Student: The target is a DinB-like domain-containing protein from Archangium: MKRTVLALAVLLPTLGLAAEANAPAKAAPKDSKSAPAKSEPKDSKFLVDYLSQTQKDFLKSIDGLSEAQWKFKPTPERWSVAEVAEHIILSEEMFGENISGKVLKTPAATAEQKAKTQGLEDKILQGIPDRTTKHKAPEKLQPASKFASAQDAAKAFKDRRDANIALAKTTPESELRSHVSGPSPIGDLDAYQWMLFMAAHAKRHVAQIEEVVADPSFPKK

The starting binder is a nanobody, numbered sequentially along its chain: QVQLVESGGGVVQPGRSLRLSCAASGFTSDTLMIGWYRQAPGKQRELVASIFLEFGITNYADSVKGRFTISRDNSKNTMYLQMNSLKPEDTAVYYCATLDVISVGFKLYFHWGQGTQVTVSS

How does it sit?

Tutor: Binding effects are judged in silico, so structures and outcomes alike are computed, not measured. In the binder's CDR2, Glu54 hydrogen-bonds to target histidines, while Phe52, Phe55 and Ile57 gather around the target's Pro183–Pro185 loop. Met33 in CDR1 and Leu99 in CDR3 lean on target Pro183, and CDR3's Phe106 lies against a target helix at Glu93 and Met94.

Student: What does Ser29→Trp do in the binder?

Tutor: Ser29, in CDR1, grazes target Lys140 and Leu141. The mutant underperforms in silico against the parent, meaning the best design so far. It has no reliable pose, so contacts cannot explain why.

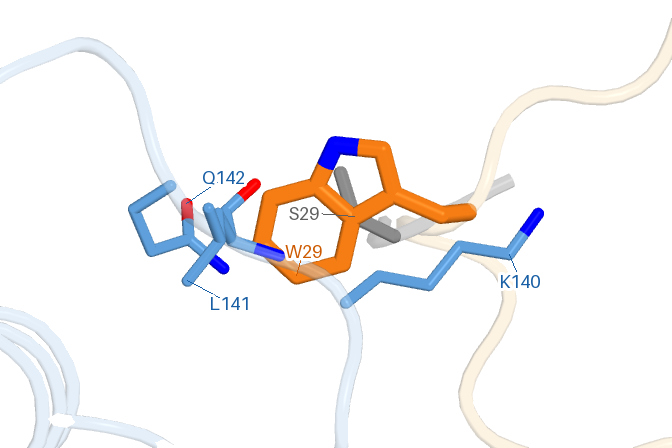
Ser29→Trp overlaid on the parent's pose near Lys140, Leu141 and Gln142, with the old side chain gray, the new orange and target residues blue. These views use one predicted model apiece and draw its polar contacts as dashes; the description keeps to bonds found in a majority of the models.

Student: And Thr28→Glu/Leu99→Asn?

Tutor: Thr28 in CDR1 has no stable target contact, while Leu99 rests on target Pro183. Predicted affinity decreases, and the placement is uncertain. Polar asparagine may suit the proline ring less than leucine does, but either substitution could be responsible.

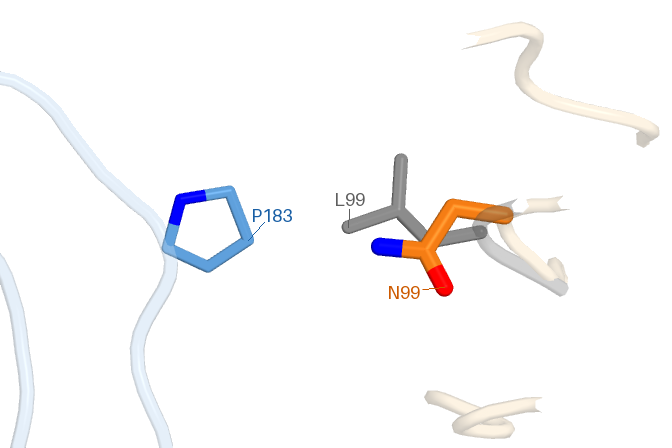
Leu99→Asn overlaid on the parent's pose beside target Pro183.

Student: What about Phe52→Leu/Val101→Thr?

Tutor: Phe52 covers target Pro183, Ser184 and Pro185, and Val101 in CDR3 has no consistent partner. The modelled interface deteriorates sharply, leaving no dependable pose. Aromatic faces stack well on prolines, so losing the ring is a plausible cause, though it is not isolated.

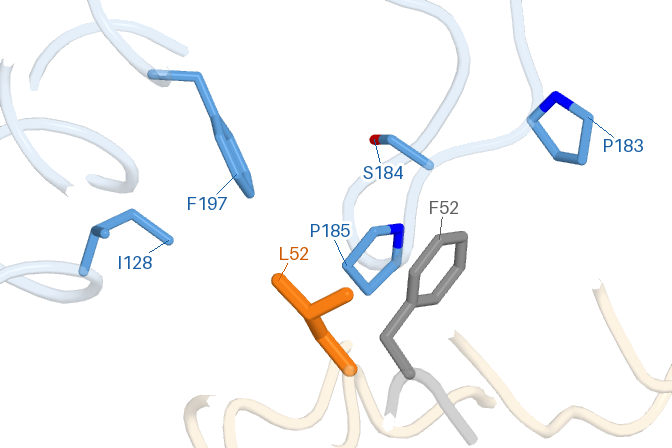
Phe52→Leu with target Ile128, Pro183, Ser184, Pro185 and Phe197.

Student: How does Phe55→Leu fare?

Tutor: Phe55 nestles among target Ile128, Pro185, Phe197, His201 and Arg204. This mutant underperforms in silico. Its contacts are unresolved, but leucine, although hydrophobic, probably fills that space less fully than a broad ring.

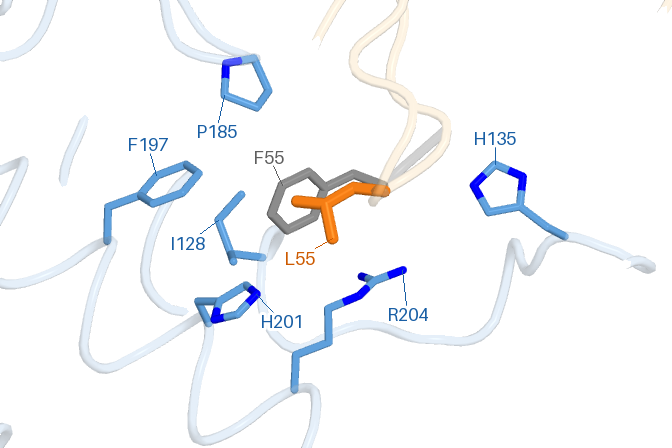
Phe55→Leu overlaid on the parent's pose among target Ile128, Pro185, Phe197, His201 and Arg204.

Student: And Val101→Tyr?

Tutor: Val101 makes no lasting contact in the parent. With tyrosine, predicted affinity decreases greatly, and no clear pose emerges. Lost contacts cannot account for that; perhaps the large ring crowds the interface or reshapes CDR3.

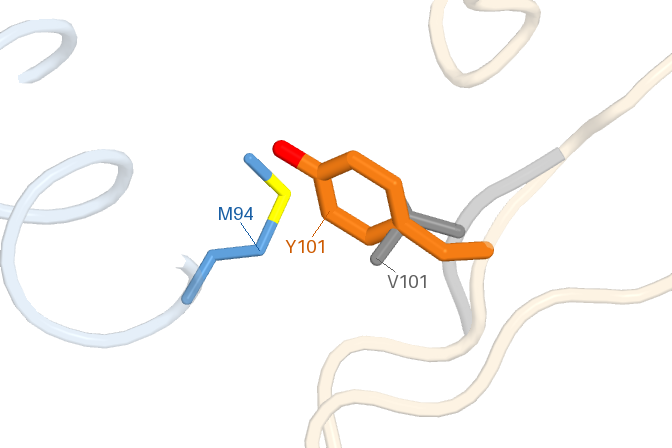
Val101→Tyr overlaid on the parent's pose near target Met94.

Student: What happens with Glu54→Ser?

Tutor: Glu54 hydrogen-bonds to target His87, His201 and His205. The modelled interface deteriorates severely, and the binder cannot be placed with confidence. Serine can hydrogen-bond too, but it is neutral and probably too short to reach the histidine cluster.

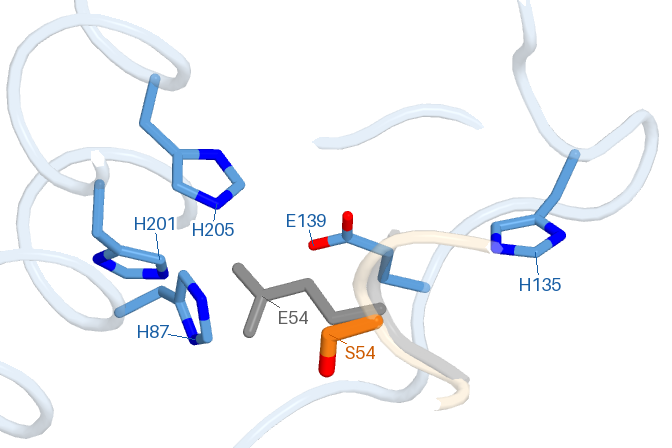
Glu54→Ser overlaid on the parent's pose by target His87, His201 and His205.

Student: What about Asn59→Tyr?

Tutor: Asn59, in CDR2, brushes the target loop from Ser184 to Gly187. Predicted affinity decreases. Without a trustworthy pose, it is only a guess that tyrosine is too bulky beside that loop.

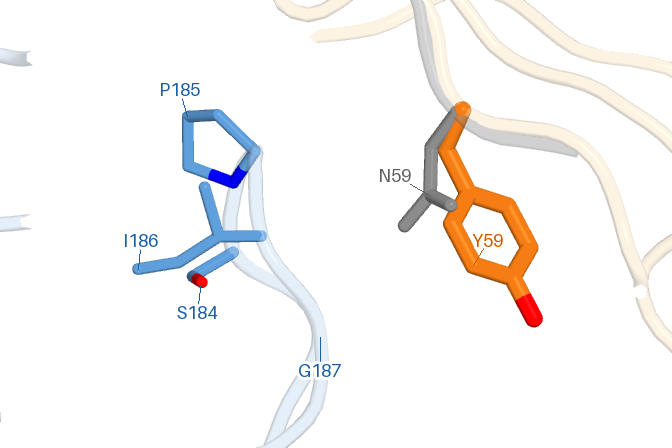
Asn59→Tyr overlaid on the parent's pose along target Ser184 to Gly187.

Student: And Phe55→Tyr/Asn59→Ser?

Tutor: Phe55 sits against target Phe197 and its neighbours, while Asn59 skims the Pro185 loop. The pair underperforms by a wide margin in silico, with no settled pose. Burying tyrosine's hydroxyl without a partner could be costly, but the serine may also contribute.

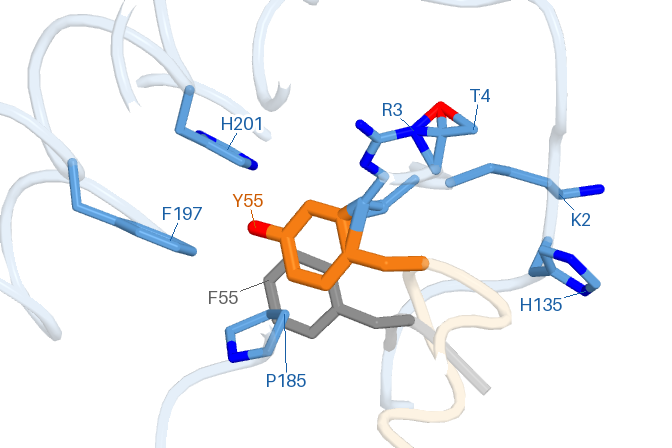
Phe55→Tyr with target residues including His135, Pro185, Phe197 and His201.

Student: How about Phe52→Leu/Phe55→Val?

Tutor: Both rings meet target Pro185, and Phe55 also reaches the helices. Predicted affinity decreases steeply. No convincing pose remains, plausibly because two smaller aliphatic side chains cannot cover the same surface.

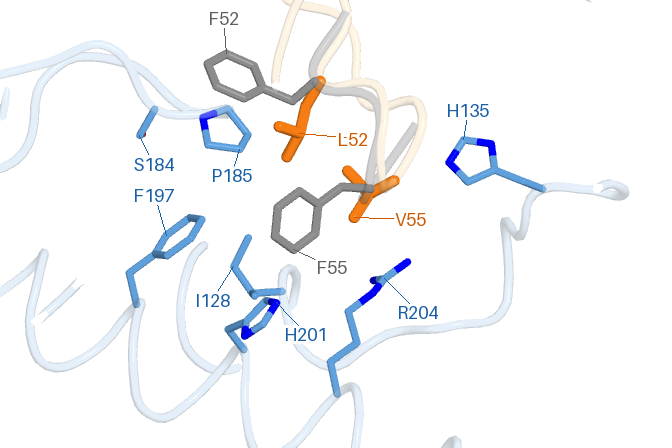
Phe52→Leu/Phe55→Val overlaid on the parent's pose near target Ile128, Pro185, Phe197 and His201.

Student: What does Leu53→Asn/Glu54→Leu do?

Tutor: Leu53, in CDR2, lightly touches target His135, and Glu54 engages the histidine cluster. Here the modelled interface deteriorates greatly, so the starting design is still the parent. The new contacts are uncertain, but leucine's side chain cannot hydrogen-bond, and the serine mutant already suggests that glutamate matters here.

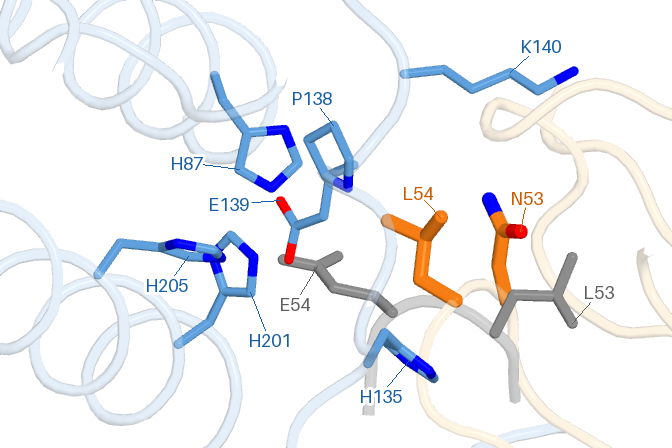
Leu53→Asn/Glu54→Leu overlaid on the parent's pose near target His87, His135, His201 and His205.

Student: And Phe52→Trp/Gly105→Thr?

Tutor: Phe52 lies on target Pro183 to Pro185, and Gly105 in CDR3 just reaches target Glu97. This mutant far outperforms the parent in silico and replaces it, so both substitutions carry forward. The pose is different, yet Trp52 covers the same loop residues and Thr105 still only grazes Glu97. The larger indole may stack better on the prolines, while threonine may stiffen CDR3. Neither can be credited alone.

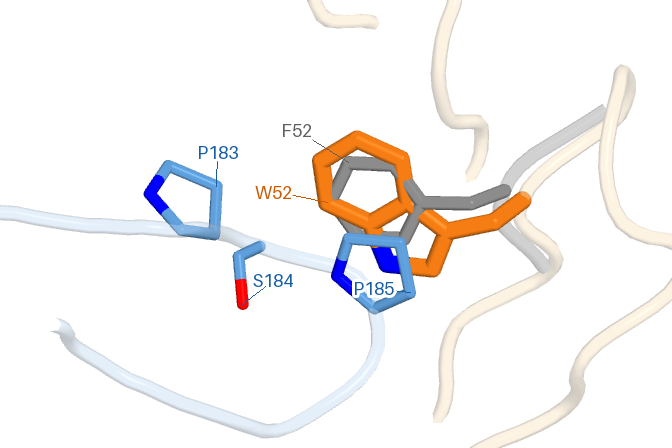
Phe52→Trp against target Pro183, Ser184 and Pro185.

Student: What about Met33→Leu/Leu53→Asn?

Tutor: In this parent, Met33 only brushes target Pro183, and Leu53 skims target His135 and Lys136. Predicted affinity decreases sharply, with no reliable placement. Such light contacts hardly explain it; one or both residues may help shape the binder's loops.

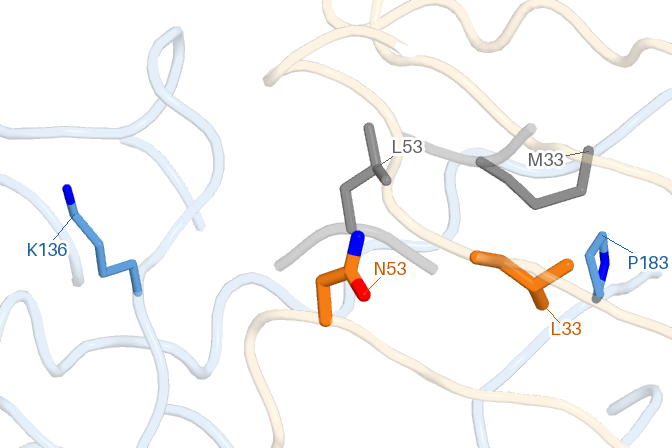
Met33→Leu/Leu53→Asn with target Lys136 and Pro183.

Student: How does Trp52→Ile/Glu54→Leu fare?

Tutor: Trp52 covers the target's proline loop, while Glu54 bonds to the histidines and also rests against target Ala137. The mutant underperforms heavily in silico, and its pose is unresolved. Removing both ring and carboxylate probably weakens two anchors, though their shares cannot be separated.

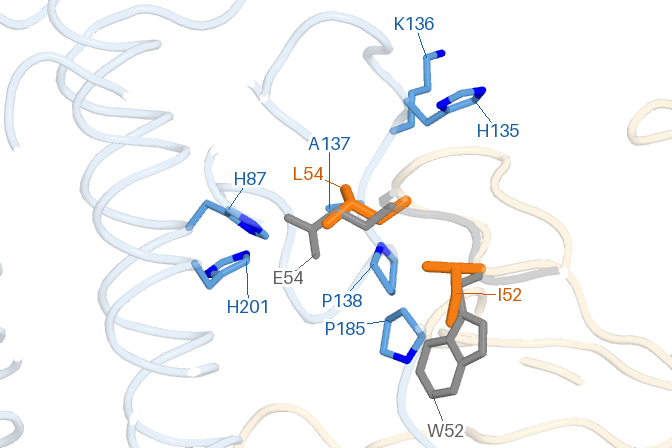
Trp52→Ile/Glu54→Leu overlaid on the parent's pose near target His87, Ala137, Pro185 and His201.

Student: And Ile102→Asp?

Tutor: Ile102, in CDR3, makes glancing contact with target Lys140. The modelled interface improves, and this mutant becomes the parent. The pose shifts, leaving Asp102 just touching target Lys2, while binder Ser29 loses its packing and hydrogen bonds with target Glu139, including one between backbones. Aspartate may suit a lysine-flanked edge better than a hydrophobic side chain, but no salt bridge appears there, and the contacts do not clearly explain the gain.

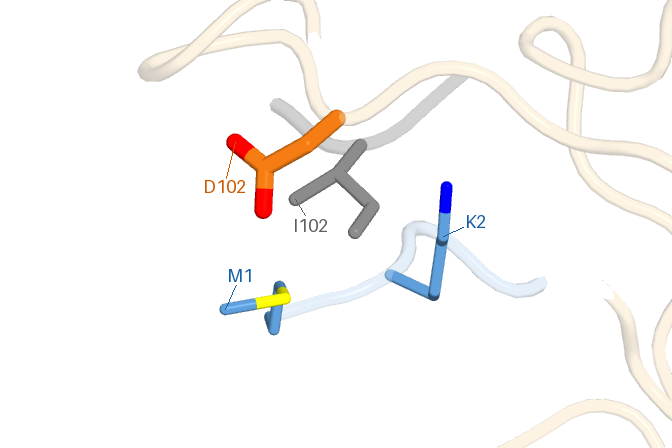
Ile102→Asp near target Met1 and Lys2.

Student: What happens with Ser29→Gln/Thr105→His?

Tutor: Ser29 now brushes target Arg3, Val5 and Ala7, and Thr105 grazes target Glu97. Predicted affinity decreases greatly, so the parent stays. In a shifted pose, Gln29 lies against target Leu141 and His105 has no stable partner. Either larger side chain might displace the binder, at a cost the new contact does not repay.

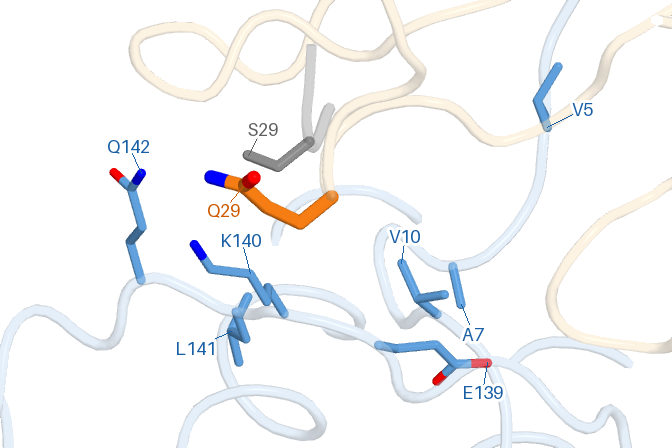
Ser29→Gln with target Val5, Ala7, Val10 and Glu139 to Gln142.

Student: Which design is best overall?

Tutor: The one carrying Phe52→Trp/Ile102→Asp/Gly105→Thr, which far outperforms the start in silico and has a confidently predicted interface: QVQLVESGGGVVQPGRSLRLSCAASGFTSDTLMIGWYRQAPGKQRELVASIWLEFGITNYADSVKGRFTISRDNSKNTMYLQMNSLKPEDTAVYYCATLDVDSVTFKLYFHWGQGTQVTVSS

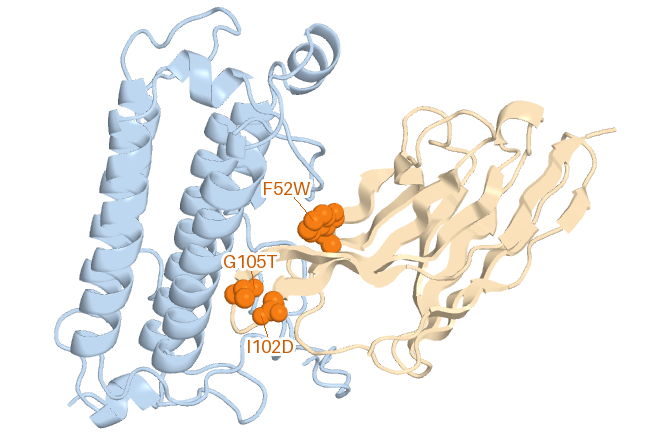
The final complex, with the target pale blue, the binder pale orange and the side chains that differ from the start as orange spheres.

Student: So what does this target want from a binder?

Tutor: The predictions favor an interface centred on CDR2: glutamate at 54 for target His87, His201 and His205, phenylalanine at 55 among target Ile128, Pro185 and Phe197, and a large aromatic at 52 over the proline loop. Tryptophan does best there, in company with threonine at 105, and aspartate is preferred to isoleucine at 102.

Hydrophobic binder residues surround this core in the final model: Ile57 on target Pro185, Leu99 and Phe110 on target Pro183, and Val101, Phe106 and Leu108 around target Met94. Binder Asn59 hydrogen-bonds to the backbone of target Pro185, while binder Asp30 and Lys107 form salt bridges with target Arg3 and Glu97, respectively. Most of these supporting positions are not varied individually.

The predictions disfavor replacing Glu54, shrinking Phe55, and placing tryptophan at 29 or tyrosine at 59 or 101. Aliphatic residues at 52, asparagine at 53 or 99, and tyrosine at 55 also look unfavorable, though that evidence comes only from paired substitutions.